# Shaping a minibinder for an Enterobacter helix-turn-helix protein

An arginine rises from one helix of the target with a leucine a turn away on either side, a positive charge amid greasy neighbours. The target is a helix-turn-helix domain-containing protein from Enterobacter, and the sequence here may be just one domain of it.

Target: MCIKFTLLKDRETVIKSLTHWIDSNLYRPITVLDVARKSGYSLAYIQRNFRQECGISIGLYIRSRKLEKAAHMLRHTQLSVSDIFTMLGYEEPSTFSDLPPRLDTTLS

The binder has 70 residues and meets the target with two helices.

Starting design: MSELERSRAIFERNVRAFRELYRAVRRRGRESGAEAEAERLVRALEEIFEEQREEFEELFRELEEEEAAQ

Predicted starting complex, target first:
């Protein structure tokens, strides 16, 4: 009984830590595999638990947060569309749907 | 807030973010004389939105089934 409650709290704490890490790394082309690696758990385990705690999958969370950040930057800065998307780890905008962000490439 | 309510709220935020993004991209395209490039980018973003919308709809169905079973 107590062990199960402790594991549930530890799981919630792990997921919160992962969302903080994701939010702090939106400027990189992070992947679901990167998040799983950061967590120290299997992909299947962390994906399921992340969905239960956050309400969406890890991949959907990353994409949603990056788009929200891009919209914010376009409203509040004079940066070009190309610069904003590059800073968020996307590849060239004109081929966006056909050429997804490279998993191992850091835009610098 | 239930898991379904949280998931729907996140989807609504995403819809608004996409709309703002389309608007901003088009504005910047007009300002820089790159309207054709801006429209190409908007179409790419629409494809991403459609993929995300489908994923959200699947999630909503699963969560509705889980709540009905409780």
């Amino acid at each position: 009984m107590c062990i199960k409650f402790t594991l549930l709290k530890d799981r919630e704490t792990v997921i919160k830590s992962l969302t903080h890490w994701i939010d702090s790394n939106l400027y990189r082309p992070i992947t679901v595999l990167d998040v799983a690696r950061k967590s120290g758990y299997s992909l299947a385990y962390i994906q399921r638990n992340f969905r239960q705690e956050c309400g969406i999958s890890i991949g959907l969370y990353i994409r949603s947060r990056k788009l929200e950040k891009a919209a914010h930057m376009l409203r509040h800065t004079q940066l070009s569309v190309s610069d904003i998307f590059t800073m968020l780890g996307y590849e060239e905008p004109s081929t966006f749907s056909d050429l997804p962000p490279r998993l191992d490439t850091t835009l610098s | 807030m239930s898991e379904l309510e949280r998931s729907r709220a996140i989807f609504e935020r995403n819809v608004r973010a996409f709309r703002e993004l389309y608007r901003a991209v088009r504005r910047r395209g007009r300002e820089s004389g790159a309207e054709a490039e801006a429209e190409r980018l908007v179409r790419a973003l629409e494809e991403i939105f459609e993929e995300q919308r489908e994923e959200f709809e699947e999630l909503f169905r699963e969560l509705e089934e889980e709540e009905a079973a409780q």

All structures and binding changes here come from computer predictions, not from measurements. Each round makes one or more swaps in the incumbent, the best binder so far.

## The centre of the site and its flanks

Q: In the binder's second helix, Gln52 hydrogen-bonds to target Ser64, Glu55 forms a salt bridge with target Arg63, and both lean on target Leu60. Does Gln52Tyr with Glu55Asn improve predicted binding?

A: No, it makes it far worse. The binder can no longer be placed reliably, so its new contacts are unknown. A bulky ring and a lost charge are both plausible causes.

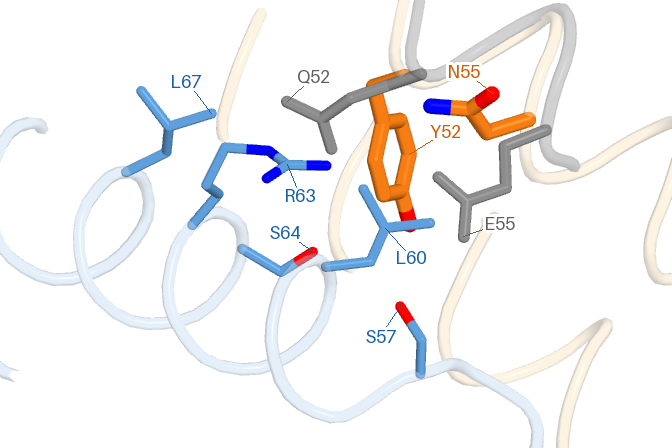
Gln52Tyr and Glu55Asn near target Leu60, Arg63 and Ser64, with old side chains gray, new ones orange and target residues blue. These views use one predicted model apiece and draw its polar contacts as dashes; the discussion ignores those that don't recur across predictions.

Q: Binder Val25, in the first helix, grazes target Leu74 and Val81. If we introduce Val25Ile, should we expect the binder to improve?

A: Yes, improvement is expected, and the swap is kept. Ile25 only brushes target Leu74, while binder Leu41 gains target Phe96 and binder Glu20 loses its salt bridge to target Arg75. An extra carbon may suit this nonpolar corner, but the contacts offer no clear explanation.

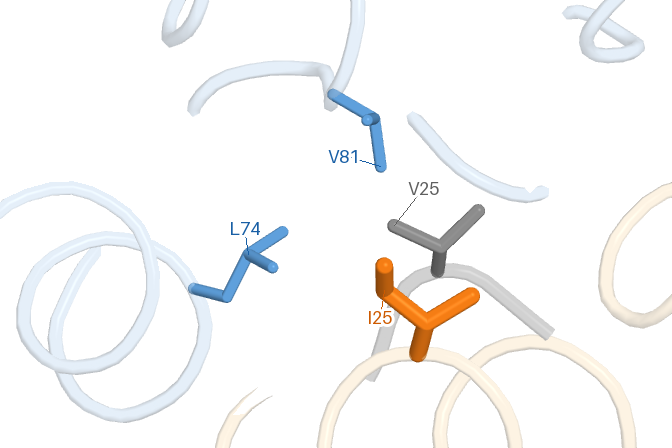
Val25Ile beside target Leu74 and Val81.

Q: Binder Phe56, in the second helix, rests against target Ile56 and Leu60. What does Phe56Asp do to predicted affinity?

A: It lowers it sharply. The binder shifts and Asp56 pairs with target Arg63, while binder Glu62 loses its salt bridge to target Arg51. The new charge pair probably cannot repay the loss of a ring covering hydrophobic side chains.

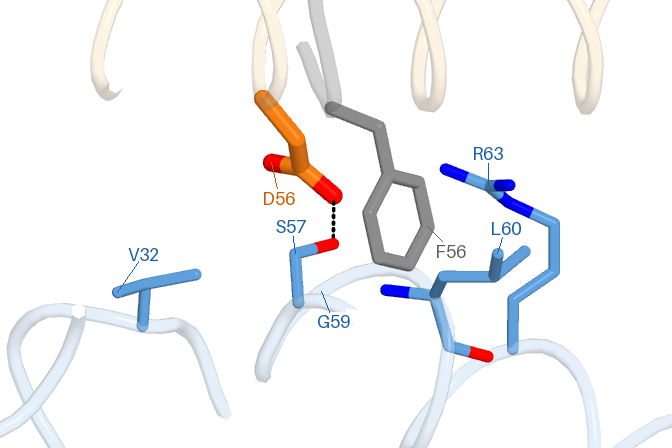
Phe56Asp, with the old binder laid onto the new pose, near target Leu60 and Arg63.

Q: Binder Glu55 lies along target Leu60 and pairs with target Arg63. Does Glu55Thr alone improve modelled binding?

A: No, it makes it worse. Thr55 keeps the leucine contact but gives up the salt bridge, and binder Leu21 parts from target Phe85. Glutamate likely fits because it offers carbons to the leucine and a charged tip to the arginine.

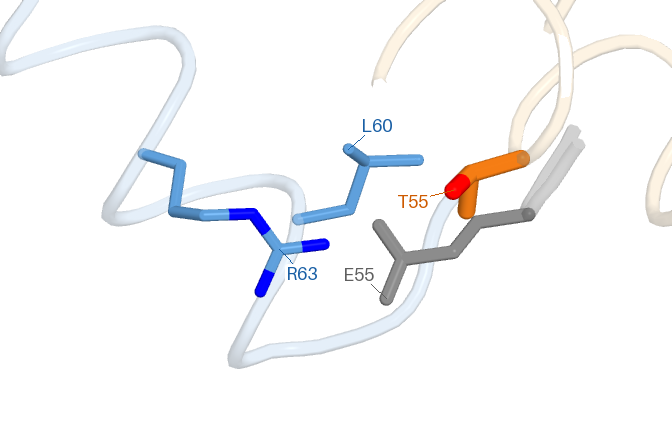
Glu55Thr with target Leu60 and Arg63.

## Along the paired helices

Q: In the binder's first helix, Glu3 forms a salt bridge with target Arg51 and touches target Gln52, while Phe18 meets target Leu67. If we introduce Glu3Arg and Phe18Tyr, should we expect improvement?

A: Yes, the prediction improves, and both swaps join the incumbent. Arg3 lies against target Gln52 and Gly55 despite the like charge of target Arg51 nearby, and Tyr18 keeps the leucine contact. Binder Arg13 and Asn14 also settle against target Glu68 and Ser64, respectively. Added packing may outweigh the repulsion, though neither swap can be credited separately.

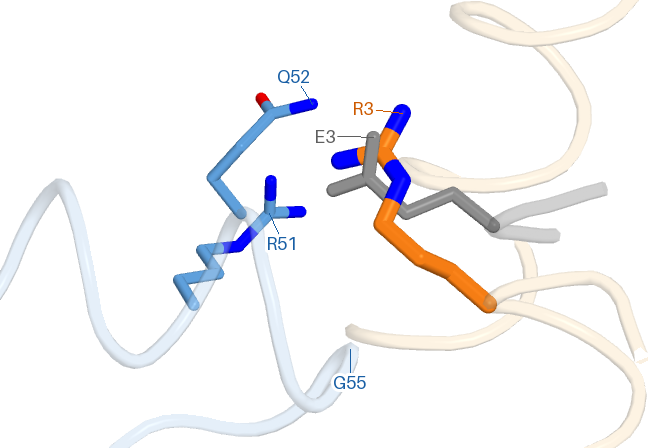
Glu3Arg among target Arg51, Gln52 and Gly55.

Q: Binder Ala17, in the first helix, nestles against target Leu67 and Glu68, and binder Arg40, in the second, skims target Thr95. What do Ala17Phe and Arg40Leu do to computed affinity?

A: They lower it greatly. Phe17 keeps only the leucine, Leu40 meets target Phe96, and the binder shifts, taking its Arg3 away from the target. The ring may be too large for the space alanine occupies, although the other swap could share the blame.

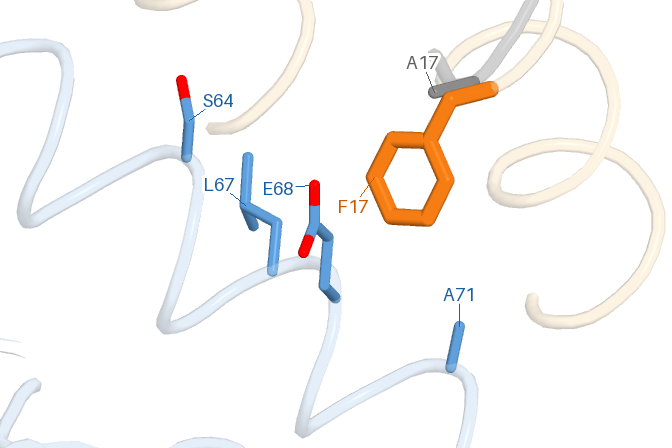
Ala17Phe, with the old binder laid onto the new pose, near target Leu67, Glu68 and Ala71.

Q: Binder Ala17 still sits against target Leu67 and Glu68, and binder Leu41, in the second helix, touches target Phe96. Does Ala17Tyr with Leu41Tyr improve predicted binding?

A: No, it makes it worse. Tyr41 reaches target Val81, Ser82, Phe85 and Pro93, hydrogen-bonding to the serine, but Tyr17 keeps only the glutamate and the binder shifts. Richer contacts at one spot need not help the whole, and a ring at binder position 17 is again a suspect.

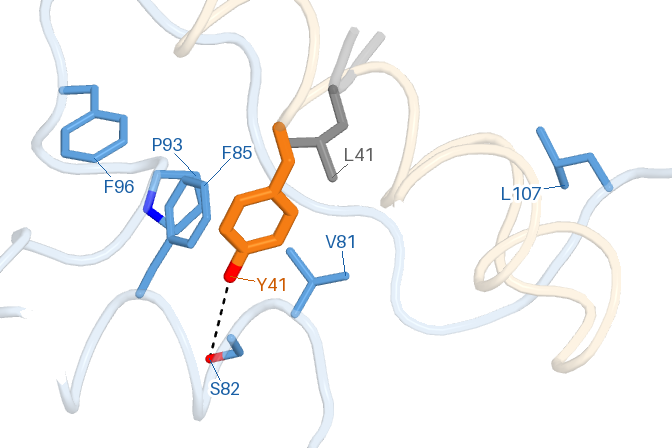
Leu41Tyr among target Val81, Ser82, Phe85 and Pro93.

Q: Binder Phe56 covers target Ile56 and Leu60. If we introduce Phe56Leu, should we expect the binder to improve?

A: No, expect a steep decline. Leu56 makes only glancing contact with target Gly55 and Ile56. Since both aspartate and leucine fare badly, hydrophobicity alone seems insufficient, and the ring's reach and broad face probably matter.

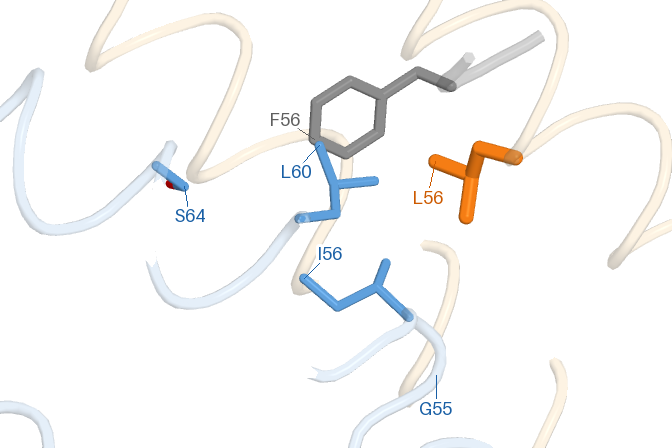
Phe56Leu near target Gly55, Ile56 and Leu60.

## The two ends of the interface

Q: At the start of the first helix, binder Arg3 lies on target Gln52 and Gly55, and binder Ser7 just reaches that glycine. What do Arg3Tyr and Ser7Asn do to predicted affinity?

A: They lower it a great deal, and the binder adopts a different pose. Tyr3 merely skims target Arg51, Gln52 and Glu53, while Asn7 stays marginal. Losing the arginine's packing may unseat this end, though the two effects cannot be separated.

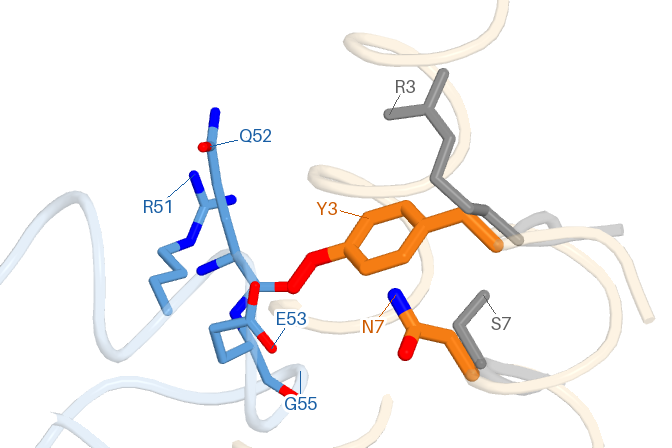
Arg3Tyr and Ser7Asn, with the old binder laid onto the new pose, near target Arg51, Gln52, Glu53 and Gly55.

Q: At opposite ends of the binder's second helix, Glu37 brushes target Leu103 and Leu63 brushes target Arg51 and Gly55. Does Glu37Pro with Leu63Glu improve modelled binding?

A: No, it makes it much worse. Pro37 has no lasting contact, Glu63 hardly reaches target Gly55, and binder Glu66 loses its salt bridge to target Arg51. Proline lacks a backbone hydrogen-bond donor and may disturb the helix, while removing the leucine may loosen its far end.

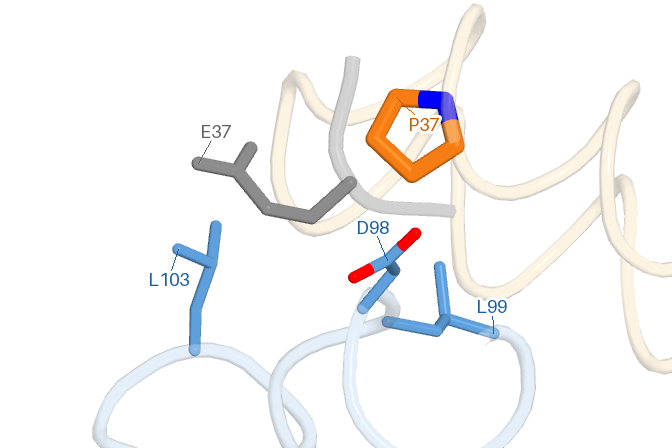
Glu37Pro near target Asp98, Leu99 and Leu103.

Q: Binder Leu63 has only that light contact with target Arg51 and Gly55. If we introduce Leu63Lys alone, should we expect improvement?

A: No, expect a decline. Lys63 finds no steady partner, and the bridge from binder Glu66 to target Arg51 disappears again. Because this happens with either charge, the leucine may help hold this end in position.

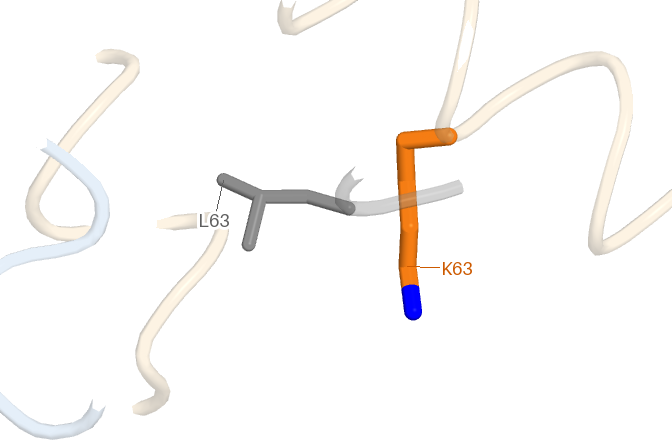
Leu63Lys, with the old binder laid onto the new pose and no target residue close enough to draw.

Q: In the binder's first helix, Arg13 forms a salt bridge with target Glu68, and Arg28 hydrogen-bonds to the backbone of target Leu74 and Leu79. What do Arg13Tyr and Arg28Ser do to computed affinity?

A: They lower it severely, and no trustworthy pose emerges. Tyrosine lacks the charge and serine lacks the reach, so two polar anchors probably vanish together. Which matters more is unresolved.

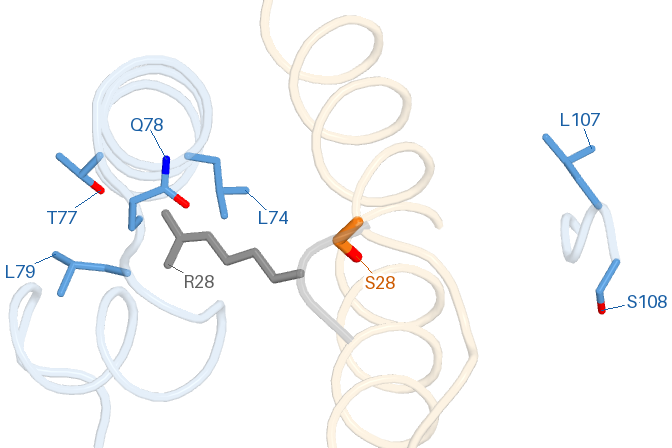
Arg28Ser near target Leu74, Thr77, Gln78 and Leu79.

## Around the target's C-terminal stretch

Q: Binder Ala44, in the second helix, sits against target Pro93. Does Ala44Val improve predicted binding?

A: No, it makes it worse. Val44 holds no consistent target contact, and binder Glu66 loses its bridge to target Arg51. Valine branches close to the backbone and favors helices less than alanine does, which may explain the poorer fit.

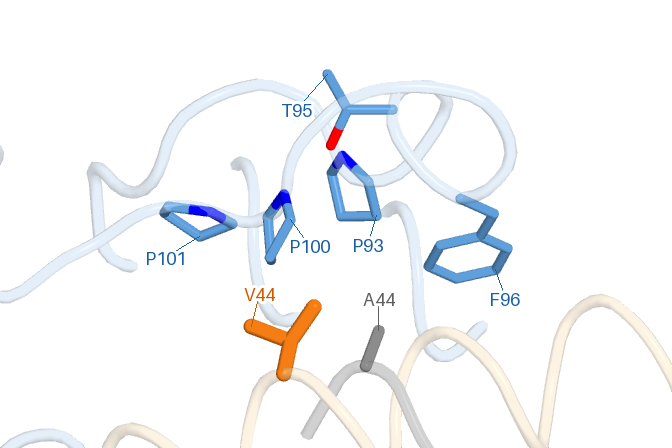
Ala44Val near target Pro93, Thr95 and Phe96.

Q: Binder Glu37 only grazes target Leu103. If we reverse its charge with Glu37Arg, should we expect improvement?

A: No, expect a decline. Arg37 grazes target Pro100 instead. Trading one faint contact for another does not explain the result.

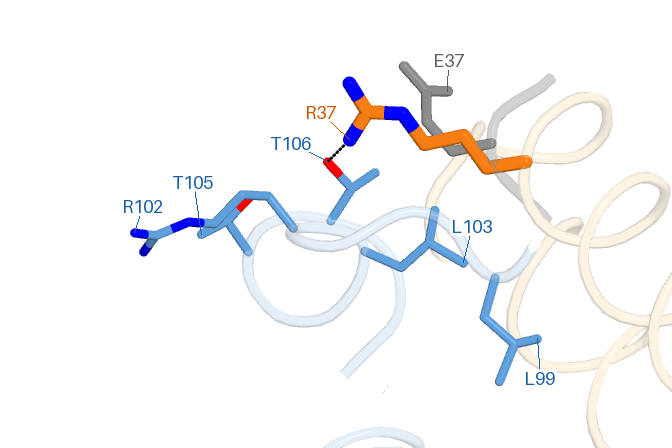
Glu37Arg near target Leu99, Arg102 and Leu103.

## Charged partners around the rim

Q: Binder Arg13 pairs with target Glu68, and binder Leu63 skims target Arg51 and Gly55. What do Arg13Asn and Leu63Thr do to predicted affinity?

A: They lower it sharply. Asn13 still touches the glutamate but forms no salt bridge, Thr63 hydrogen-bonds to target Arg51, and binder Leu41 leaves target Phe96. The new bond apparently cannot make up for losing both the charge pair and the leucine.

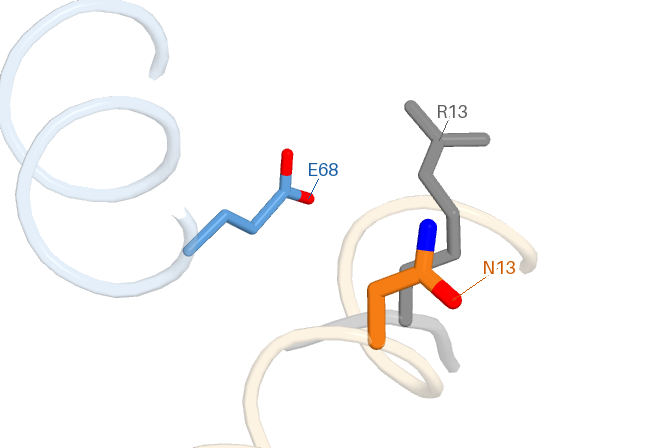
Arg13Asn beside target Glu68.

Q: Binder Ala44 still rests on target Pro93. Does Ala44Arg improve modelled binding?

A: Yes, and it enters the incumbent. Arg44 hydrogen-bonds to the backbone of target Ser94 and forms a salt bridge with target Asp98. Unlike valine, arginine is slim near the backbone and comfortable in a helix, which likely lets it reach distant polar partners without crowding.

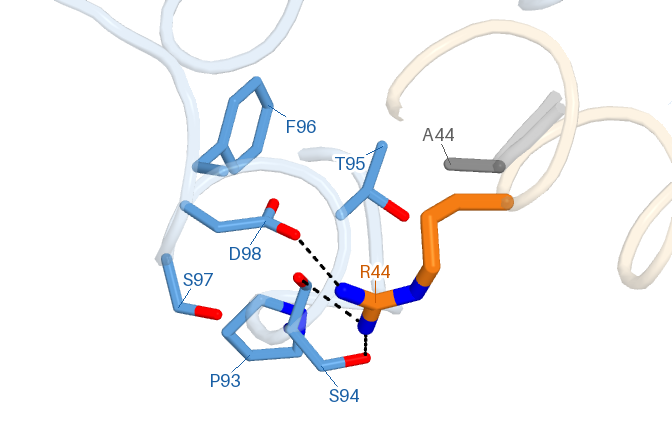
Ala44Arg with target Pro93, Ser94 and Asp98.

## The target's helical face

Q: Binder Ala24, in the first helix, touches target Leu74. If we introduce Ala24Leu, should we expect the binder to improve?

A: No, expect a decline. Leu24 contacts target Ala71, Leu74 and Arg75, but the pose shifts and binder Arg3 loses target Gln52 and Gly55. Extra bulk at one end of the helix may lever the other end out of place.

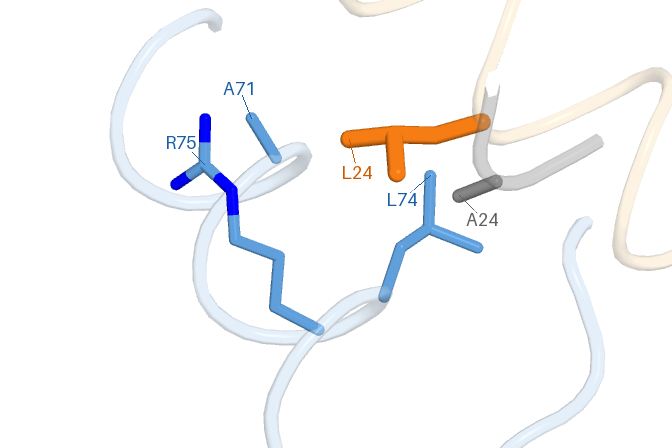
Ala24Leu against target Ala71, Leu74 and Arg75.

Q: Binder Arg3 lies on target Gln52 and Gly55, close to the positive target Arg51. What does Arg3Val do to computed affinity?

A: It lowers it. The like-charge pairing is gone, but Val3 scarcely reaches those residues. Arginine's long, flexible chain seems to be worth more here than its charge costs.

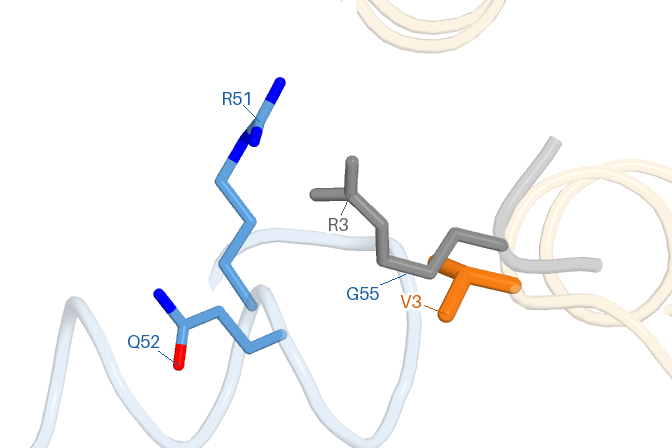
Arg3Val near target Arg51, Gln52 and Gly55.

Q: Binder Asn14, in the first helix, hydrogen-bonds to target Ser64 and touches target Leu67, while binder Gln52 leans on target Leu60. Does Asn14Val with Gln52Leu improve predicted binding?

A: Yes, and both swaps are kept. The pose shifts, with Val14 against target Ser64 and Leu52 against target Arg63. Binder Leu21 trades target Leu74 for Leu67 and Ala70, binder Ile25 gains target Val81, and binder Tyr18 leaves target Leu67. Burying amides costs their bonds to water, so nonpolar side chains may suit this centre better, though the credit belongs to the pair.

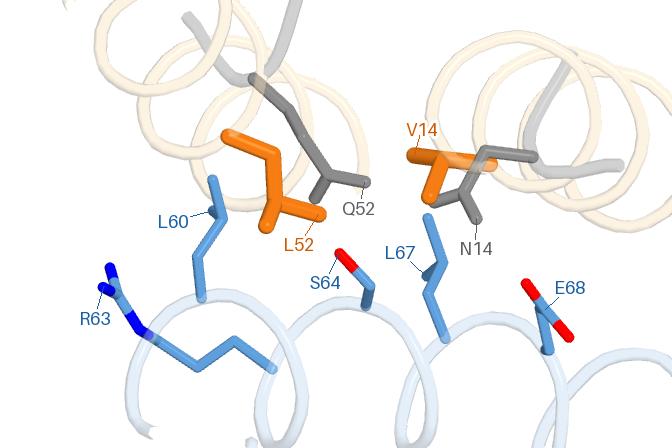
Gln52Leu and Asn14Val near target Leu60, Arg63, Ser64 and Leu67.

## The whole interface

That round gives the best design overall, predicted to bind far better than the start and modelled with a confident interface. It carries Glu3Arg, Asn14Val, Phe18Tyr, Val25Ile, Ala44Arg and Gln52Leu.

Final design: MSRLERSRAIFERVVRAYRELYRAIRRRGRESGAEAEAERLVRRLEEIFEELREEFEELFRELEEEEAAQ

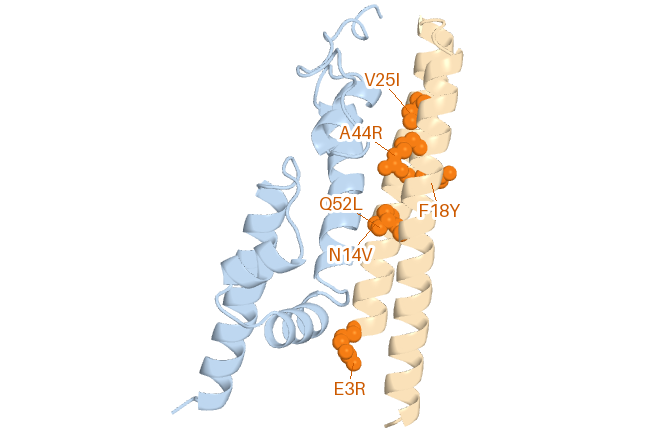
The final complex, with the target pale blue, the binder pale orange and side chains that differ from the start as orange spheres.

The predictions favor a long nonpolar seam. It needs the ring of binder Phe56 over target Ile56 and Leu60, and benefits from binder Val14 and Leu52 together at the centre. Binder Leu21 continues it against target Leu67, Ala70 and Ala71, and binder Ile25, Leu41 and Leu45 cover the patch formed by target Val81 and Phe85.

Around that seam they favor long, charged side chains: binder Glu55 for target Arg63, binder Arg13 for target Glu68, binder Arg28 for the backbone of target Leu79, and binder Arg3 along target Gln52 and Gly55. Arginine also suits binder position 44, although its partners vary with the pose and end up as target Phe85 and the backbone of target Tyr90.

On the binder, the predictions argue against leucine at 24, valine at 44, and replacing Leu63 or Glu37 merely because their contacts are faint. Rings at 17 also look unfavorable, on the evidence of paired swaps only. Above all, they discourage gaining a local contact at the cost of the established ones along the helices.